User: The target is the bacterial ribosome assembly RNA-binding protein YhbY.

Target sequence: MYLIGKPAKYLRGLGHHLSPMAMIGKEGITDNLVAAVDNVLNAHELVKVKLQDGCPYEKKEAAELLAQKTKSAIAQIIGKTFLLYRENKKLKDDKKISVPKK

Starting minibinder: NNNGNWSSAEIRRVKRRLSRQADNLVDEVFEAIKKLRAKGKLDEALVEAIFDKAYAVEALLSLKDITEGDLREVEELIVEIRALLAELRAGQ

The two are predicted to dock like this:
């Protein structure tokens, strides 16, 4: 579930400007957190997630588990954040992210 | 130059310290980007340069059998990122 190459580079560039919209704290990856991330991915296709103090997971483990639960791809893991991408084909063209194919 | 001779324990200790420094530095970069973008003063070329180096740091720190040489390269990259961050914060 890791994006690589031009798609990943493009999404990481967009991610530099995102504020985290989901946080993983001491309770870990709860059903409420998964639902919240799913909603952001449905609306925006891209979400930055931050690991807070007390998070019981290493950052790679957290990214992989949350990506699995949301059926999303990992575009970036850096610092205490990671970036998840999931295309929503039902979004209007002006709301979709135009990800490079190659 | 120094002929490094770190033990396995020293390598692990330095890796943990540099990982924390790198994570904290990336947090500082994100906060600077947020602040400068709000002021309309963000230099995107510097942001790209910073993250190219930050990705290199992340790749090195993810090595299964990281060496003293790899860790010294991480130290150098951290210094370079700090210099670029200072330039970014100076504006324009």
């Amino acid at each position: 579930m890791y994006l690589i190459g031009k798609p990943a580079k493009y999404l990481r560039g967009l991610g530099h400007h995102l504020s985290p919209m989901a946080m993983i704290g001491k309770e870990g990856i709860t059903d409420n957190l998964v639902a919240a991330v799913d909603n952001v991915l449905n609306a925006h296709e891209l979400v930055k997630v931050k690991l807070q103090d007390g998070c019981p997971y290493e950052k790679k483990e957290a990214a992989e588990l949350l990506a699995q639960k949301t059926k999303s791809a990992i575009a970036q893991i850096i610092g205490k954040t990671f970036l998840l991408y999931r295309e929503n084909k039902k979004l209007k063209d002006d709301k979709k992210i135009s990800v490079p194919k190659k | 130059n120094n002929n490094g001779n770190w033990s396995s324990a020293e390598i692990r200790r330095v890796k943990r310290r540099l990982s924390r420094q790198a994570d904290n530095l990336v947090d500082e970069v994100f906060e600077a980007i947020k602040k400068l973008r709000a002021k309309g003063k963000l230099d995107e070329a510097l942001v790209e340069a910073i993250f190219d180096k930050a990705y290199a740091v992340e790749a090195l720190l993810s090595l299964k059998d990281i060496t003293e040489g790899d860790l010294r390269e991480v130290e150098e990259l951290i210094v370079e990122i700090r210099a670029l961050l200072a330039e970014l914060r100076a504006g324009q």

Model: Every structure and binding effect discussed here is computed rather than measured.

User: Binder A59 has no steady target contact, so if I introduce A59G, does binding go down?

Model: No, predicted binding holds steady. G59 makes no lasting contact either, and the starting design stays.

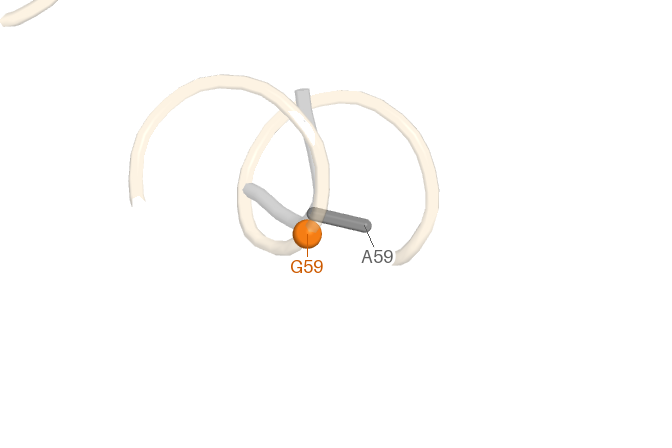
A59G, with the old residue gray and the new orange; target residues, otherwise blue, are too distant to draw. These views use one predicted model apiece and draw its polar contacts as dashes; the text follows the consensus of the predictions, so the two can differ.

User: Binder K35 has no stable contact, R37 hydrogen-bonds to target H17, and Y55 touches target R12, H16, Q76 and I78. Does K35R+R37K+Y55R leave binding unchanged?

Model: No, predicted binding goes up, and all three carry forward. R35 stays free, K37 holds H17 without the backbone bond, and binder A54 now meets I78. R55 sits against the similarly positive R12, so the contacts don't readily explain the gain.

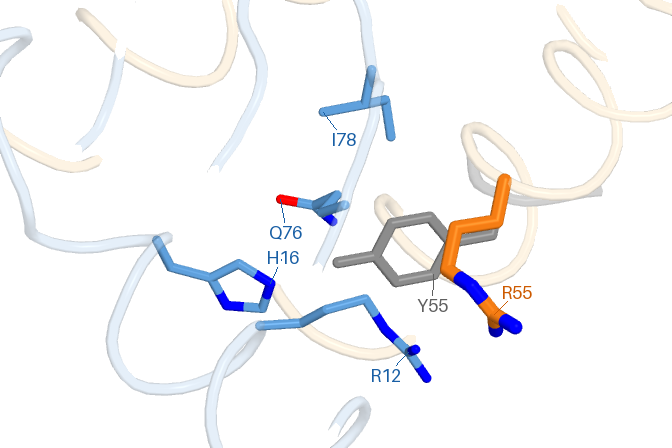
Y55R beside target R12, H16, Q76 and I78.

User: Binder V26 and A54 lie against target I78, and K34 grazes target S19. Is V26W+K34S+A54L an upgrade over the best design so far?

Model: No, it's a large predicted downgrade, with no reliable binding pose. Bulkier side chains may crowd I78, though no substitution is isolated.

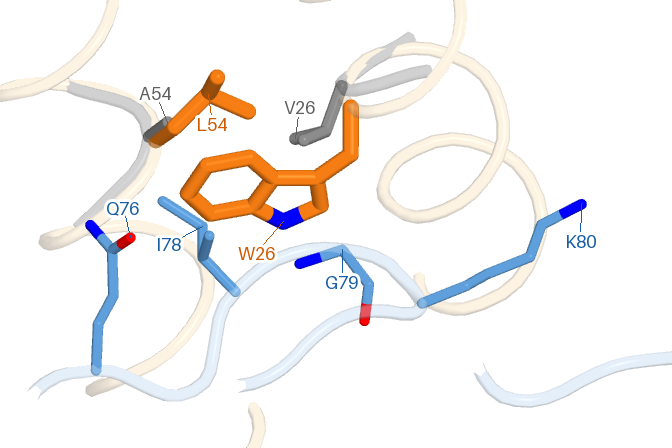
V26W+A54L overlaid on the earlier pose, near target Q76, I78, G79 and K80.

User: Binder F30, on helix 1, rests on target I78. Hypothetically, would F30L make binding worse or better?

Model: Far worse, in the prediction. The candidate finds no convincing placement, suggesting that leucine cannot replace the ring's broad packing surface.

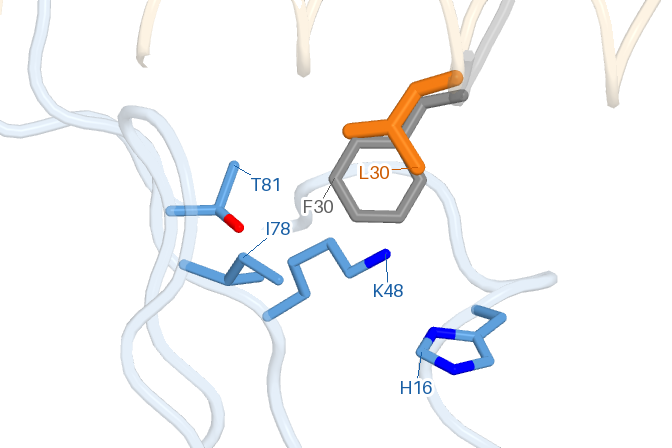
F30L among target H16, K48, I78 and T81.

User: Binder N24 brushes target K80, F30 touches target I78, and E58 contacts target K59 and I77. Say whether N24Q+F30V+E58P raises binding.

Model: It doesn't; predicted binding falls sharply, leaving the pose uncertain. Losing the ring, losing the K59 salt bridge and putting proline in helix 2 could each contribute.

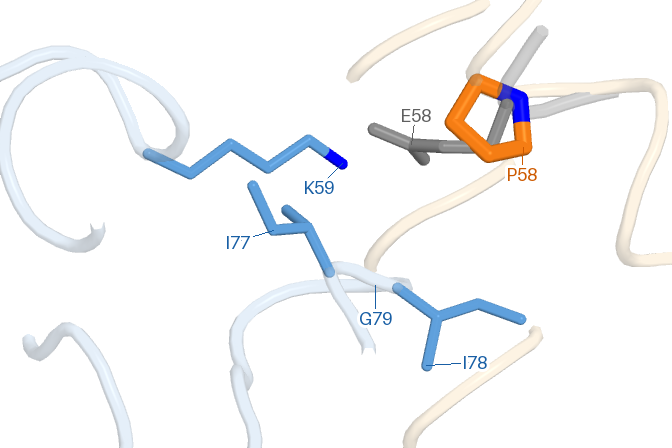
E58P overlaid on the earlier pose, near target K59, I77, I78 and G79.

User: Binder I33 skims target H16 and H17, K37 hydrogen-bonds to H17, and A54 meets target I78. What would you expect I33Q+K37F+A54F to do to binding, if anything?

Model: Probably weaken it greatly. No dependable pose emerges; the added rings may not fit, or glutamine may disturb the binder's own packing.

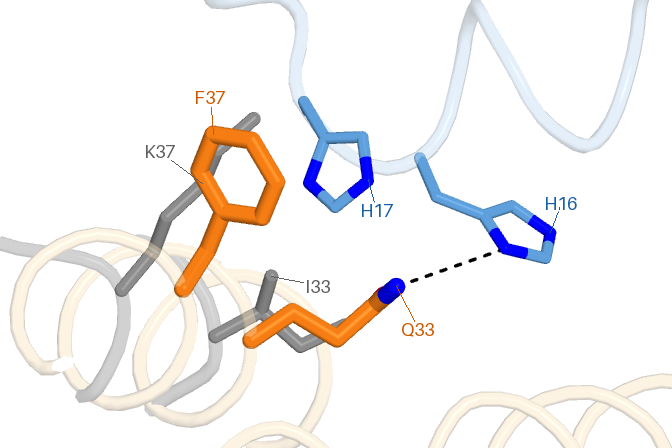
I33Q+K37F beside target H16 and H17.

User: Binder R55, on helix 2, lies against target R12, so if I introduce R55E, does binding go down?

Model: No, predicted binding goes up, making this the best design so far. E55 forms a salt bridge with R12 and a hydrogen bond to target Q76, while binder D27 gains packing against target K80. Turning repulsion into attraction is the likely reason.

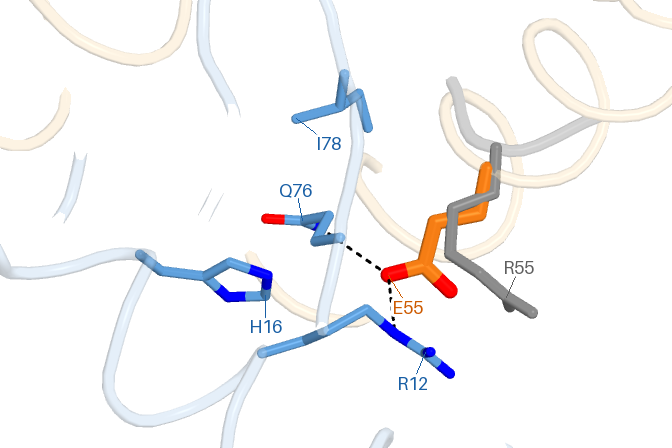
R55E beside target R12, H16, Q76 and I78.

User: Binder L63 sits in a loop without lasting target contact. Does L63K leave binding unchanged?

Model: Yes, essentially unchanged in the prediction, so it isn't kept. K63 finds no partner, and binder D27 loses its packing against target K80 at no apparent cost.

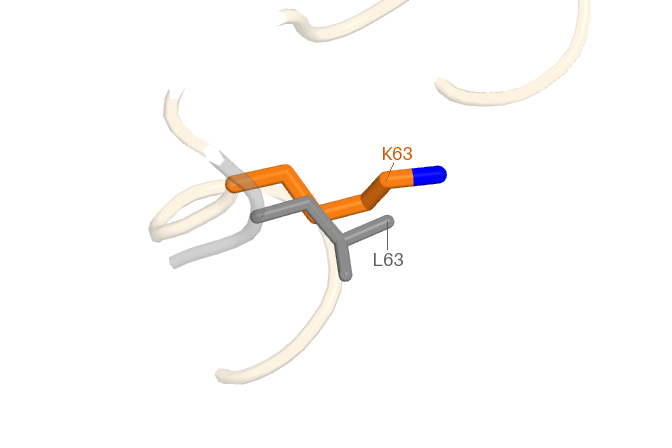
L63K, with no target residue close enough to draw.

User: Binder D23 and D27 form salt bridges with target K59 and K80 respectively, while K37 and E44 contact target H17. Is D23E+D27L+K37M+E44K an upgrade?

Model: No, it's a steep predicted downgrade, without a trustworthy pose. Removing negative charge plausibly suits this basic surface poorly, but the individual effects can't be separated.

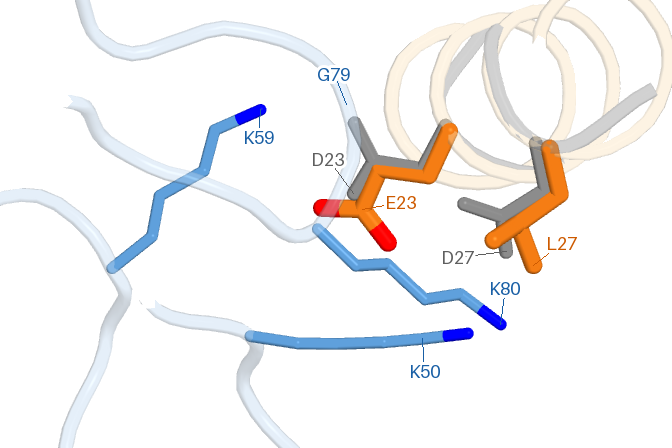
D23E+D27L overlaid on the earlier pose, near target K50, K59, G79 and K80.

User: Binder V26 touches target I78 and G79, E48 grazes target K9, and E55 and E58 pair with target R12 and K59. Would V26Y+E48V+E55A+E58D make binding worse or better?

Model: Much worse, by prediction, with no settled placement. Tyrosine may crowd the surface, alanine cannot pair with R12, and aspartate may fall short of K59.

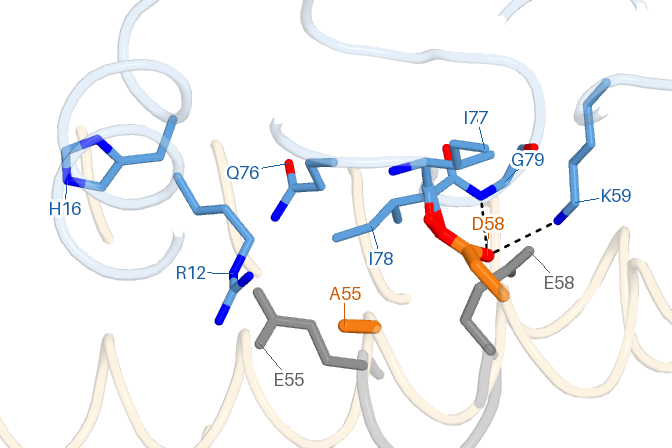
E55A+E58D with nearby target residues, including R12, K59 and Q76.

User: Binder F30 now rests on target K48, and E55 engages target R12 and Q76. Say whether F30S+E55D raises binding.

Model: It doesn't; it greatly lowers predicted binding. S30 has no steady contact, while D55 keeps the salt bridge and hydrogen bond but stops packing against R12. Lost packing at either position could be responsible.

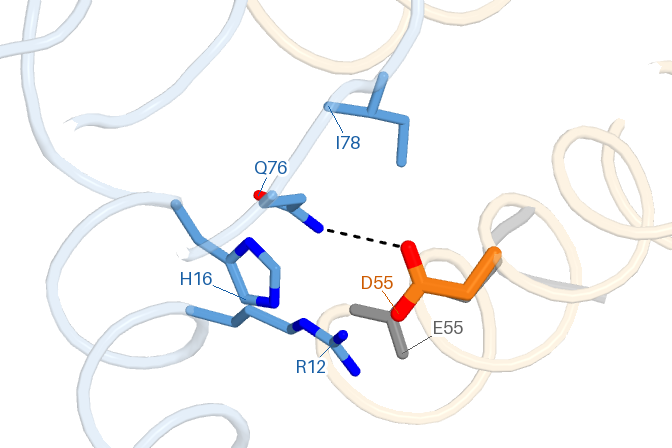
E55D beside target R12, H16, Q76 and I78.

User: Binder V47 leans on target H16, and E58 contacts target K59 and I77. What would you expect from V47N+E58W?

Model: Probably much weaker binding. The pose is unreliable, perhaps because a nonpolar contact turns polar while a bulky ring replaces a salt-bridging acid.

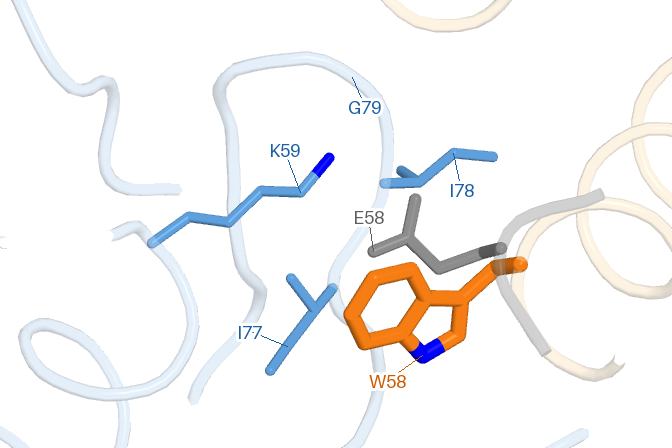
E58W near target K59, I77, I78 and G79.

User: Binder F30 touches target K48 and E44 hydrogen-bonds to target H17, so if I introduce F30Y+E44L, does binding go down?

Model: Yes, predicted binding drops sharply. Y30 hydrogen-bonds to K48 in place of packing, and L44 only brushes H17. The hydroxyl may fit poorly, the lost H17 bond may matter, or both.

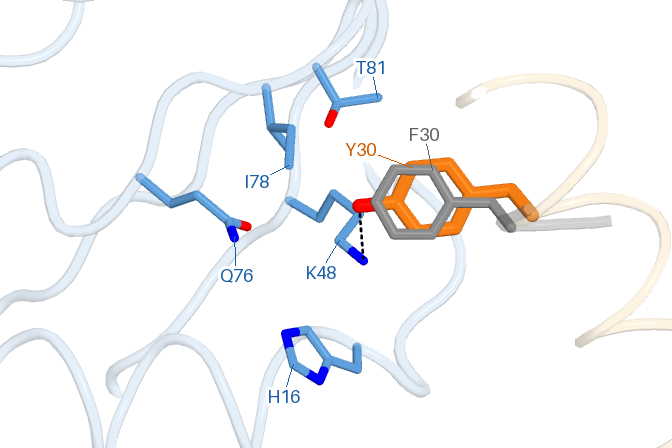
F30Y among target H16, K48, Q76, I78 and T81.

User: Binder V57, on helix 2, has no stable target contact. Does V57A leave binding unchanged?

Model: Yes, predicted binding is about the same, likely because A57 also stays off the target. This candidate isn't adopted.

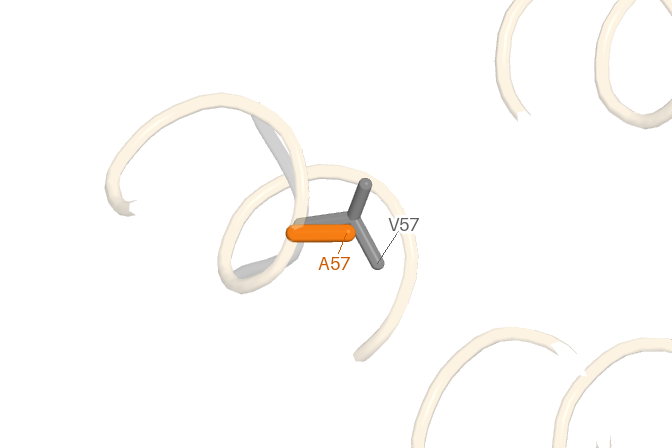
V57A, with no target residue near enough to show.

User: Binder N24 hydrogen-bonds to target K80, while A22 on helix 1 and loop residues G4 and K64 lack steady contacts. Is G4N+A22F+N24D+K64P an upgrade?

Model: Yes, it's a predicted upgrade, and all four carry forward. F22 covers target I78, D24 forms a salt bridge with K80, and N4 and P64 remain unengaged. Binder D27 trades K80 packing for a bridge to target K50, E48 pairs with target K9, and E58 hydrogen-bonds to the target's G79 backbone. Added nonpolar packing and charge pairing probably help, though no substitution earns sole credit.

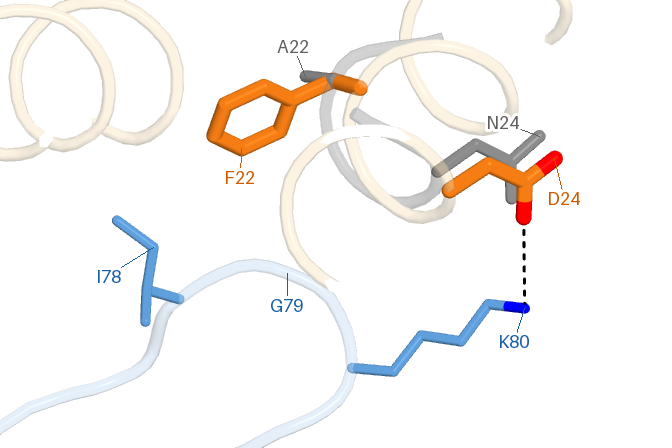
A22F+N24D beside target I78, G79 and K80.

User: Binder K39, on helix 1, has no lasting target contact. Would K39Q make binding worse or better?

Model: Neither, in the prediction, presumably because Q39 has no partner either. The best design so far stays.

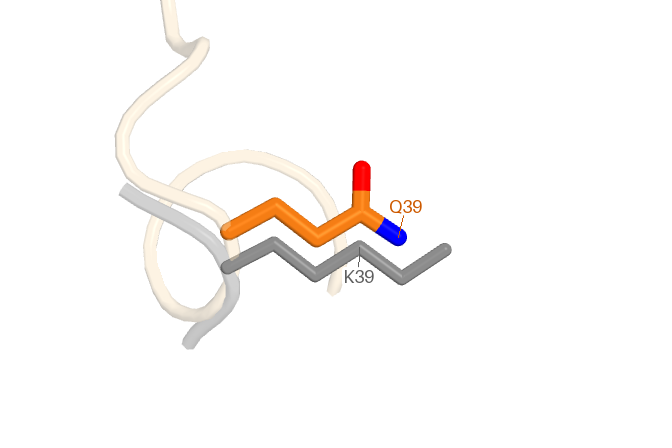
K39Q, with no target residue within drawing distance.

User: Binder Q21, on helix 1, and V57 both lack steady target contacts. Say whether Q21E+V57A raises binding.

Model: It does in the prediction, and both are kept. Neither new residue engages the target, and binder E48 loses its bridge to target K9, so contacts don't explain the gain. V57A alone is neutral in an earlier background, which hints at longer-range attraction between E21 and the basic surface.

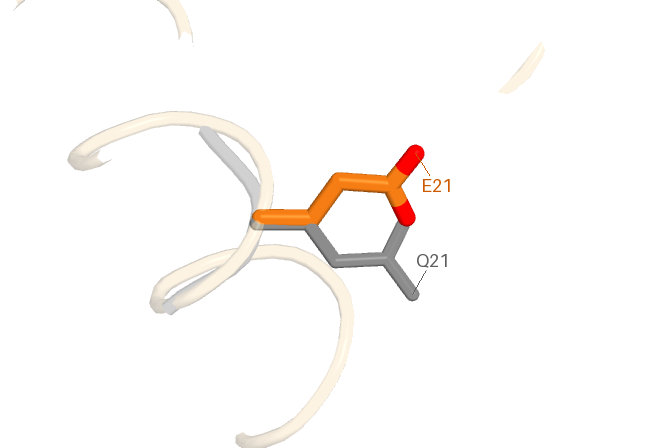
Q21E, with no target residue close enough to draw.

User: Which design is best overall?

Model: That last candidate, which has a confidently modelled interface and is predicted to bind far better than the start. It carries G4N+Q21E+A22F+N24D+K35R+R37K+Y55E+V57A+K64P.

Final sequence: NNNNNWSSAEIRRVKRRLSREFDDLVDEVFEAIKRLKAKGKLDEALVEAIFDKAEAAEALLSLPDITEGDLREVEELIVEIRALLAELRAGQ

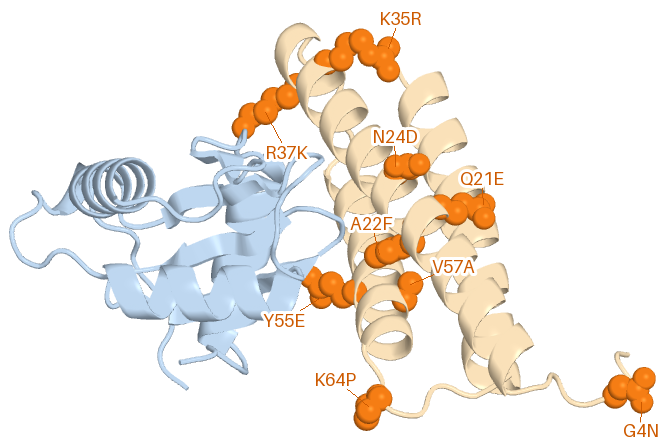
The final complex, with the target pale blue, the binder pale orange and side chains that differ from the start as orange spheres.

User: What does this target want from a binder?

Model: The predictions favor a nonpolar center ringed by acids. Binder F22, V26, F30 and F51 surround target I78, V47 and F51 cover target H16, and the polar K37 and E44 meet target H17.

Around them, binder D23 and E58 pair with target K59, D24 and D27 with target K80, D27 also with target K50, and D52 with target K9. The clearest single gain comes from glutamate replacing arginine at binder position 55, opposite target R12.

The predictions also favor keeping binder F30: leucine alone is very costly, and every other candidate replacing it fares badly. With less certainty, since those substitutions come in groups, they disfavor bulk at binder positions 26 and 54, proline in helix 2, and removing or shortening the interface acids. Single substitutions away from the interface make little predicted difference.